# Changes to a minibinder against FliW

The target was the flagellar assembly protein FliW from Geodermatophilus.

Target sequence: MATLPLLTMTEALPGFPDHRDYVLVTADGDGRLFWLQSMAPEGPRFIAVDPGTYFPDYAPVLPAAVCLDLELVDPAEARLYCLVTVPAEGPAAATANLRAPLVVNPANWRSAQVVLLDGSHPIRRPLRR

Starting binder: MTREERLERNRRRVRGILGIIGRAVFQQLRRARTREERLEIFREFKEVLRRIRRYYLRNGRPDLAEVFEEEARIYVERFERVIRSR

Computed backbone of the complex, before any changes:
Amino acid sequence: MATLPLLTMTEALPGFPDHRDYVLVTADGDGRLFWLQSMAPEGPRFIAVDPGTYFPDYAPVLPAAVCLDLELVDPAEARLYCLVTVPAEGPAAATANLRAPLVVNPANWRSAQVVLLDGSHPIRRPLRR
Amino acid sequence: MTREERLERNRRRVRGILGIIGRAVFQQLRRARTREERLEIFREFKEVLRRIRRYYLRNGRPDLAEVFEEEARIYVERFERVIRSR
Repeated sequence: MATLPLLTMTEALPGFPDHRDYVLVTADGDGRLFWLQSMAPEGPRFIAVDPGTYFPDYAPVLPAAVCLDLELVDPAEARLYCLVTVPAEGPAAATANLRAPLVVNPANWRSAQVVLLDGSHPIRRPLRR
Repeated sequence: MTREERLERNRRRVRGILGIIGRAVFQQLRRARTREERLEIFREFKEVLRRIRRYYLRNGRPDLAEVFEEEARIYVERFERVIRSR
């Protein structure tokens, strides 16, 4: 099992055009929160979650073009992560973007943030209920 | 900014990245139930270190690769001791 995946973004994340290579590292002891950390010393760090841990029915349909771009032969093998925003109110009010998951191919670690066409997936889903 | 000041800034940033990785690896080592699991975690950690160093080289930053290897060695030695003591 890969414990420290090194992700390569096929397209840079918005706002960070110079950063495509990231380490995905657990941020807590339970493996529920992750840091998505740029390998560049000046690069960004994001908070991410495995949405399956927080939202067990989350099963978005991945566009075929994305699967092709990531060289993902079986879409069911994709790993999904959702970026987290912590608002000024603090971590209790943190939300996950389920509309634009990070899609990872664990066979080659090619990754992309994908804006889903299905509008039923919320952009700011609270982590706490 | 002097060469020495740039080198120290790069060392500080590399320590930041390694600190995040090192904390995660240490927690995994503590939670592992068998020596086999600990050795596997350590092997994967070393592979990640090699890939990050290679990333710096591929991006024309041998200065970062050198500093990264120096700082990473501290973690490798620390985790070797942790595994031996269990």

All structures and binding changes described here were computed, and none was measured in the lab.

## Helices 1 and 2 against the target's strands

Step 1 changed A to Y at position 24, I to N at 52 and Y to F at 56, which greatly weakened predicted binding. In the parent, the starting binder, helix 1's A24 had grazed target V25 and T26, while helix 2's I52 brushed target M39 and Y56 hydrogen-bonded to its backbone. The variant could not be placed reliably; tyrosine may have been too bulky at 24.

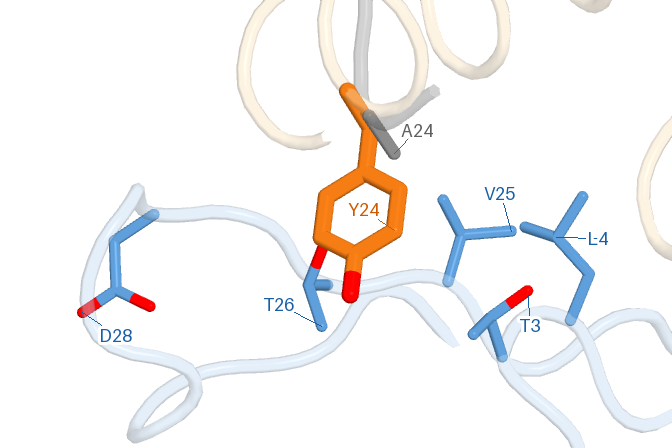
A to Y at position 24 near target V25 and T26, overlaid on the parent's pose, with the old side chain gray, the new one orange and target residues blue. Dashes in these pictures mark polar contacts in a single prediction; the text follows the consensus of the predictions, so the two can differ.

Step 2, I to V at positions 20 and 21, R to K at 51 and Y to I at 55, was worth a look because it badly impaired modelled binding. Binder I20 had rested on target V25, W35 and R45, I21 on L4, R51 on L6, and Y55 on D21 and M39. No dependable pose emerged, perhaps because all four side chains shrank together.

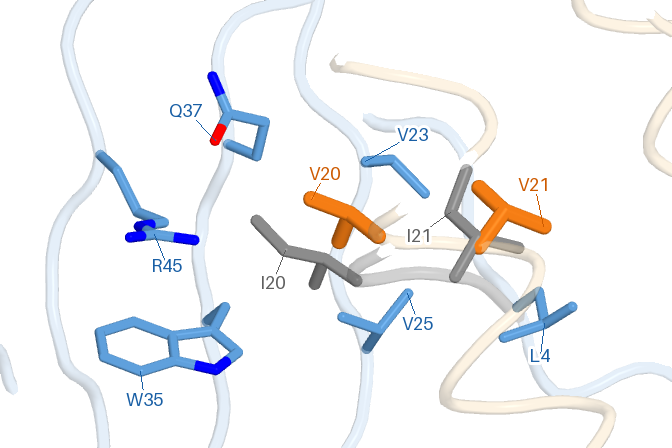
I to V at positions 20 and 21, with target L4, V25, W35 and R45.

In step 3, the binder bearing A to P at position 24, V to F at 25, V to R at 48 and Y to N at 56 was predicted to engage far less tightly than the parent. Its placement was uncertain. Proline may have disrupted helix 1, and arginine put a charge where binder V48 had met the target's hydrophobic L4.

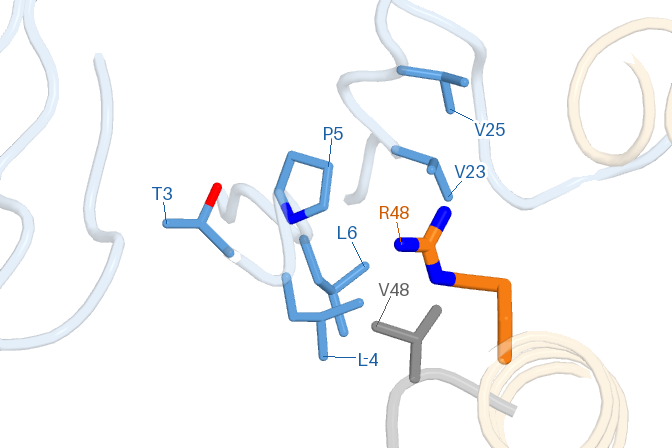
V to R at position 48, with target L4, L6 and V23.

Step 4 made one change, I to V at position 21, and weakened predicted binding. Isoleucine had packed against target L4, whereas valine only skimmed L4, V23 and V25. Binder I20 also left target V25. The missing methyl group apparently mattered in this parent, despite gains elsewhere, including a salt bridge from binder R31 to target D30.

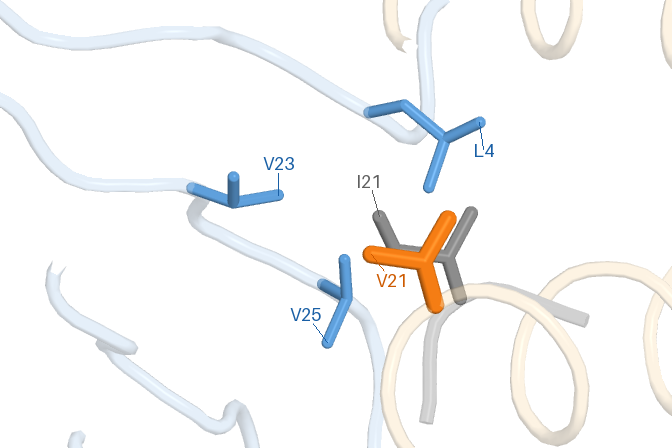
I to V at position 21, with target L4, V23 and V25.

Step 5, I to H at position 20, R to M at 51 and L to F at 64, merited attention because it sharply impaired computed binding. Binder H20 hydrogen-bonded to target R45 but gave up V25 and W35. M51 stayed on target L6, and F64, in helix 3, touched target E42 as well as P41. Trading hydrophobic cover for a polar contact at 20 was a plausible cause, though it was not isolated.

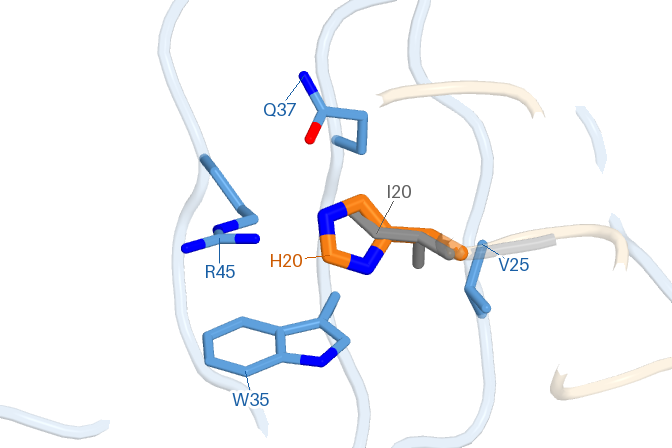
I to H at position 20, with target V25, W35 and R45.

## The target's N-terminus and loops

In step 6, the binder bearing E to A at position 44 was predicted to hold less tightly than the parent. The helix 2 glutamate had hydrogen-bonded to the side chain and backbone of target T3, which alanine could only rest against. Binder Q28 lost its hold on T3 too, suggesting a wider loosening at the target's N-terminus.

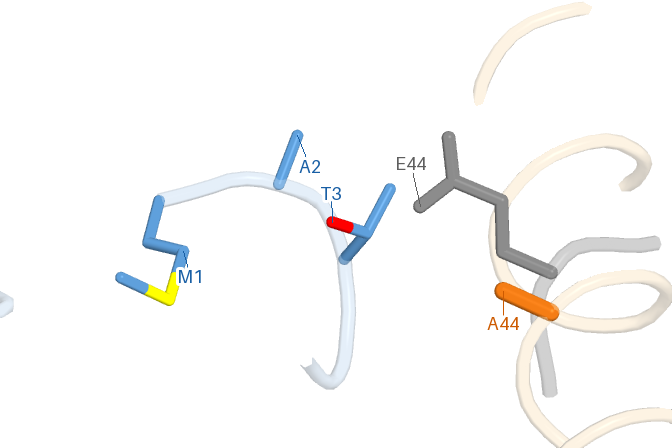
E to A at position 44, with target M1, A2 and T3.

Step 7 changed I to V at position 17, in helix 1, and lowered predicted binding. The side chain moved from target Q37 to P41. Binder A24 gained target V25, but I20 lost it, I21 lost L4, and Q28 lost its hydrogen bond to T3. The shorter residue seemed to seat the helix differently.

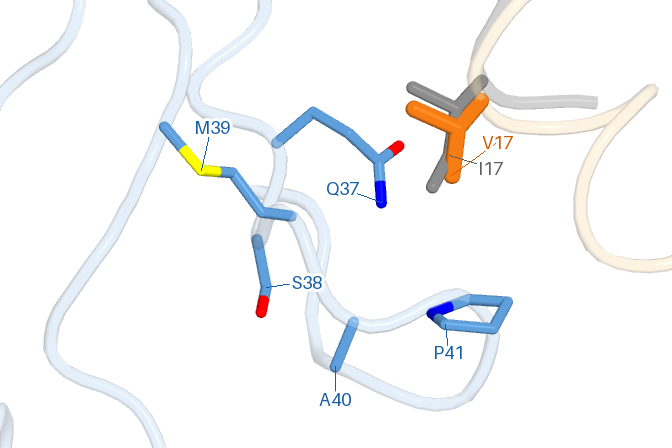
I to V at position 17, with target Q37 and P41.

Step 8, V to L at position 25, Q to E at 28 and R to M at 31, was worth examining because it severely impaired modelled binding. Binder V25 had grazed target L4, Q28 had hydrogen-bonded to T3, and R31 to the backbone of G29. No reliable complex was found. Adding a negative charge and removing a positive one may have been unfavorable near the target's acidic D28 and D30.

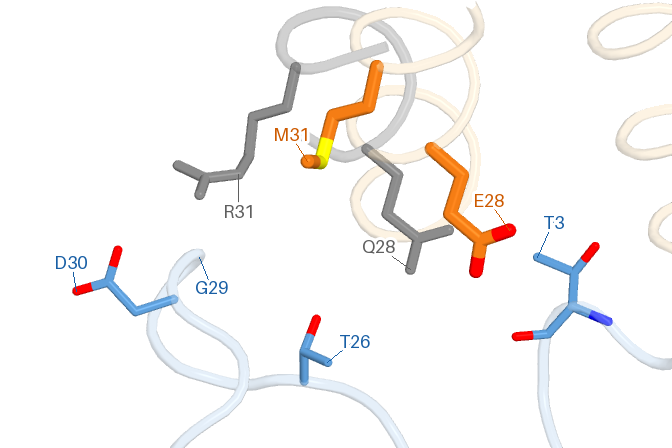
Q to E at position 28 and R to M at 31, with target T3, G29 and D30.

In step 9, the binder bearing E to R at position 44 was expected to engage less tightly than the parent. Arginine made neither of the glutamate's hydrogen bonds to target T3 and merely brushed M1.

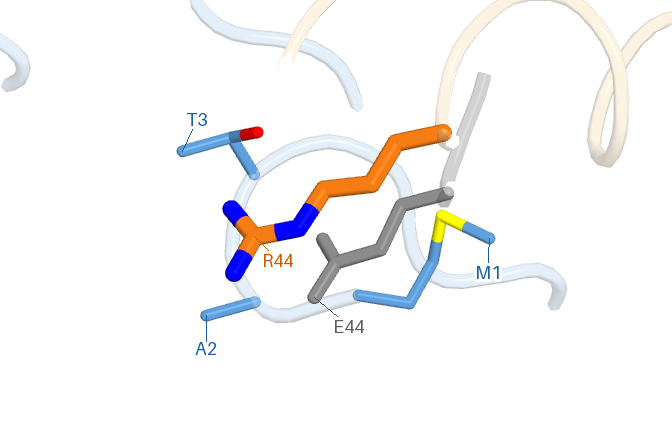
E to R at position 44, with target M1 and T3.

Step 10 changed E to N at position 44 and left predicted binding about as it was, so the parent stayed. Asparagine lay loosely by target M1, A2 and T3, and binder I21 lost target L4. Because the T3 hydrogen bonds vanished here too, their loss alone could not explain steps 6 and 9.

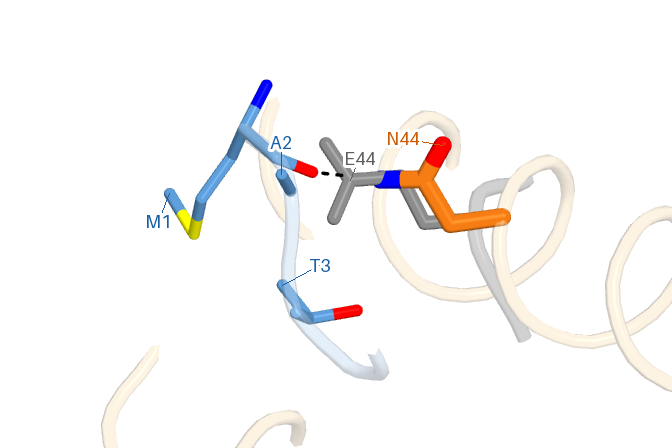
E to N at position 44, with target M1, A2 and T3.

## Around target M39 and L4

Step 11, R to H at position 13, was worth a look because it improved predicted binding; it became the parent. Arginine, early in helix 1, had lain on target P41 and E42. Histidine packed against M39, A40 and P41 and hydrogen-bonded to the M39 backbone, so a compact ring probably fitted this loop better. The pose shifted: binder R9 reached target E42, G16's backbone bonded to R45, and I17 moved from Q37 to M39, while Q28 let go of T3.

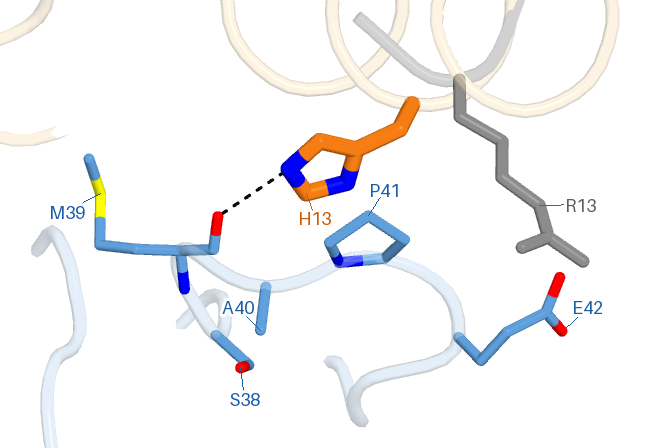
R to H at position 13, with target M39, A40, P41 and E42.

In step 12, the binder bearing I to V at position 41, E to A at 44 and V to L at 48 was predicted to engage more tightly, and became the parent. Binder V41 gained target A2, A44 settled on L4, and L48 extended from L4 to V23. Better hydrophobic packing may have contributed. Unlike in step 6, E44 had only been grazing target M1, so alanine had no T3 bonds to sacrifice.

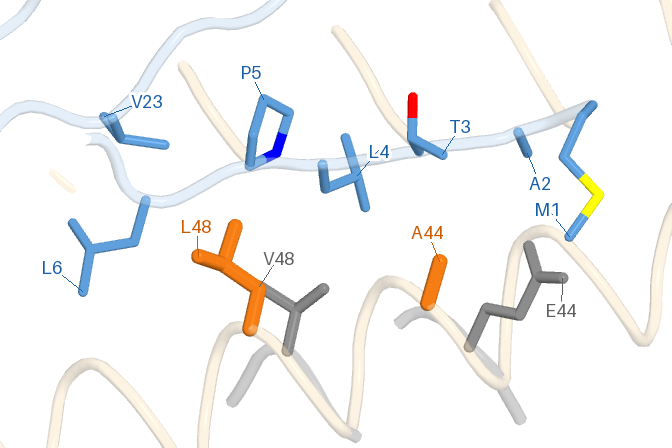
V to L at position 48 and E to A at 44, with target A2, L4 and V23.

Step 13 changed G to A at position 16, V to A at 25, R to L at 31 and Y to F at 55, and greatly weakened predicted binding. Position 16 lost its light touch on target R45, A25 drew back from L4, and L31 lacked the hydrogen bond to G29. Binder F55 kept tyrosine's contacts with target D21 and M39, hinting that the cost lay elsewhere.

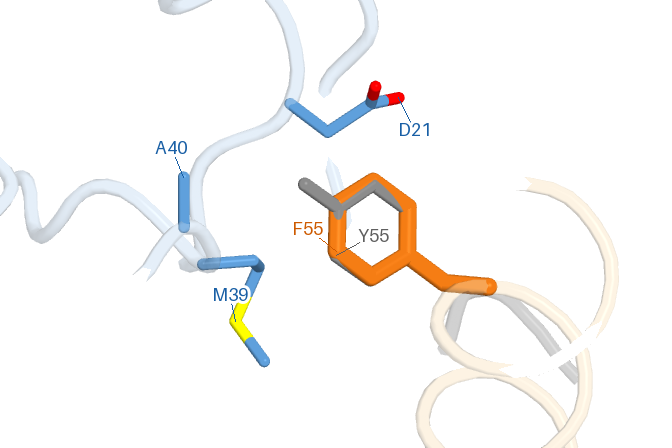
Y to F at position 55, with target D21 and M39.

Step 14, I to V at position 21, Q to M at 28, E to D at 40 and R to A at 86, merited attention because it improved computed binding; all four were carried forward. Binder M28 packed on target L4 and T26, which glutamine had only skimmed. D40 firmed up a loose contact by resting on target M1 and bonding to the A2 backbone, as binder R43 now also did. These gains may have outweighed V21's loss of target V23. Position 86 made no steady contact.

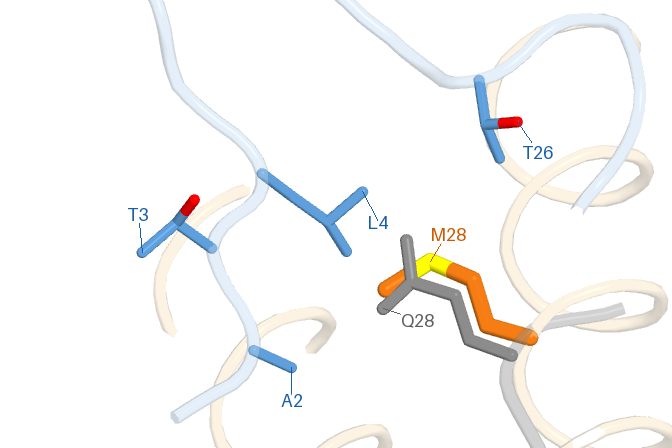
Q to M at position 28, with target L4 and T26.

## The interface's rim and middle

In step 15, the binder bearing R to L at position 31, D to F at 40 and V to P at 41 was predicted to hold less tightly than the parent. L31 still touched target G29 but lost the backbone hydrogen bond and the salt bridge with D30. F40 stayed on target M1, P41 grazed L4, and both binder hydrogen bonds to the A2 backbone disappeared. Losing these polar anchors was a likely cost.

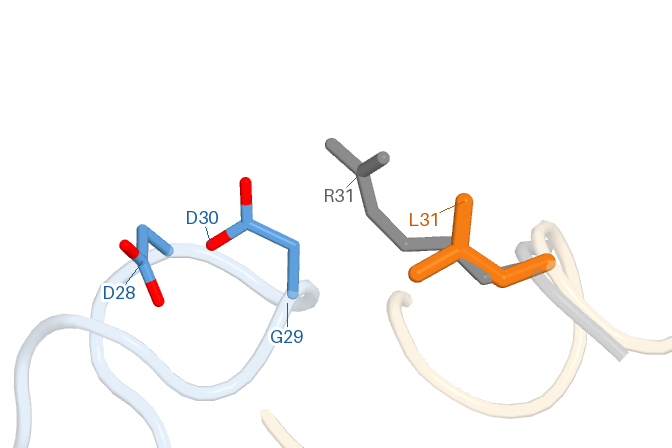
R to L at position 31, with target G29 and D30.

Step 16 changed H to F at position 13, Q to L at 27 and Y to F at 56, and left predicted binding roughly level, so the parent stayed. F13 covered target M39 to P41, L27 stayed on D28 and G29, and F56 on M39. Backbone hydrogen bonds from binder positions 13, 27 and 31 to the target were lost, suggesting that packing could suffice there.

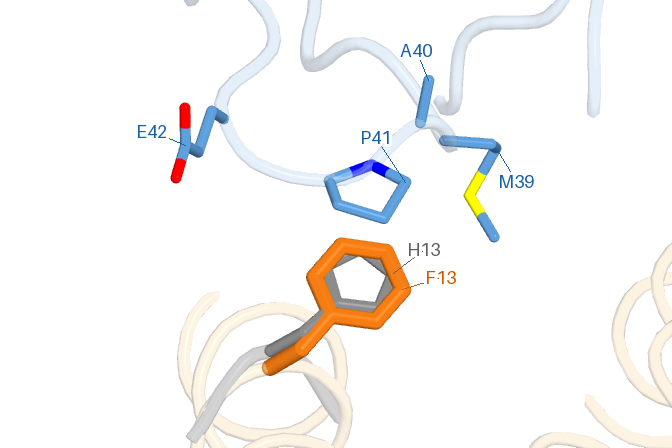
H to F at position 13, with target M39, A40 and P41.

Step 17, A to V at position 24, L to I at 48 and R to W at 51, was worth examining because it badly impaired modelled binding. Binder A24 had sat against target V25 and T26, L48 on L4 and R51 on L6. The variant had no trustworthy pose, possibly because branching or bulk crowded these sites.

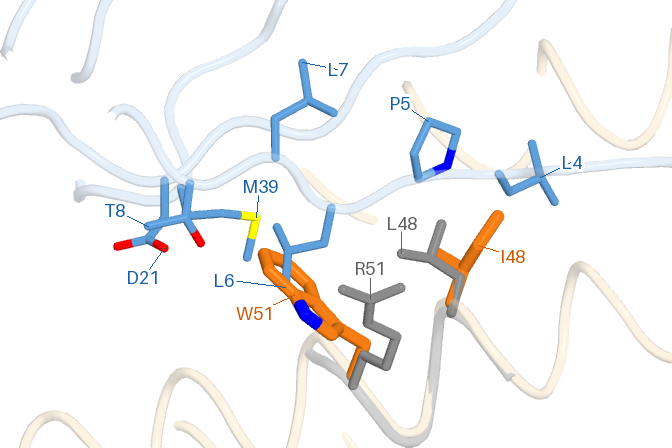
R to W at position 51 and L to I at 48, overlaid on the parent's pose, with target L4 and L6.

In step 18, the binder bearing V to K at position 21, A to E at 24, R to K at 43 and F to Y at 45 was predicted to engage far less tightly than the parent. K21 hydrogen-bonded to the target's L24 backbone, E24 bonded to T26, and Y45 packed on L4. However, K43 lost target A2, and binder I20 traded Q37 and R45 for V25. The new bonds probably did not repay placing charges against a hydrophobic patch.

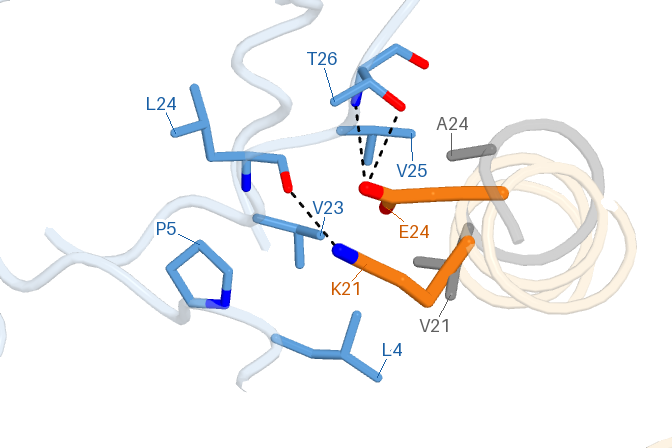
A to E at position 24 and V to K at 21, with target L24, V25 and T26.

## The whole complex

The best design came from step 14 and included the changes of steps 11 and 12. It was predicted to bind far better than the start, with a confidently modelled interface.

Final binder: MTREERLERNRRHVRGILGIVGRAVFQMLRRARTREERLDVFRAFKELLRRIRRYYLRNGRPDLAEVFEEEARIYVERFERVIRSA

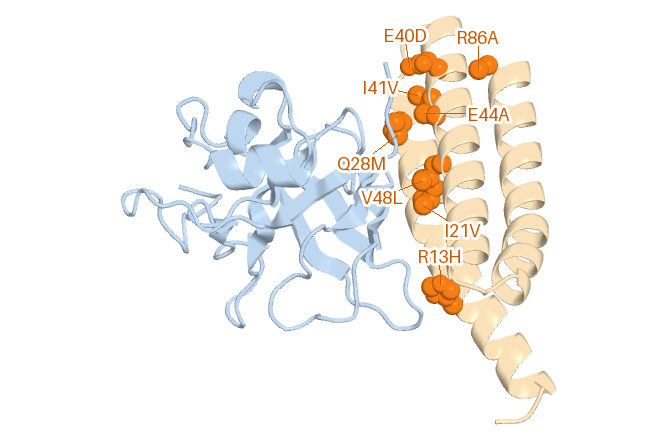
The final complex, with the target pale blue, the binder pale orange and side chains that differ from the start as orange spheres.

## What FliW wants from a binder

The predictions favored a hydrophobic middle. In helix 1, that meant isoleucine at 17 and 20 over target W35, Q37, M39 and R45, alanine at 24 against V25 and T26, and methionine at 28. Binder M28, A44 and L48 surrounded target L4, while R51 lay on L6 and I52, Y55 and Y56 gathered around M39. A ring suited position 13: histidine was the only isolated improvement, and phenylalanine was tolerated alongside other changes.

At the rim, the predictions favored polar anchors: binder R9 with target E42, R31 with G29 and D30, and D40 and R43 with the A2 backbone. None was tested alone.

They argued against shortening I17 and, less certainly because changes came in groups, against enlarging A24, removing R31 or putting polar or charged side chains at 20, 21 or 48. Valine at 21 and alanine at 44 each lowered predicted binding alone yet belonged to the best design, so both needed judging in the context of the pose and their neighbors.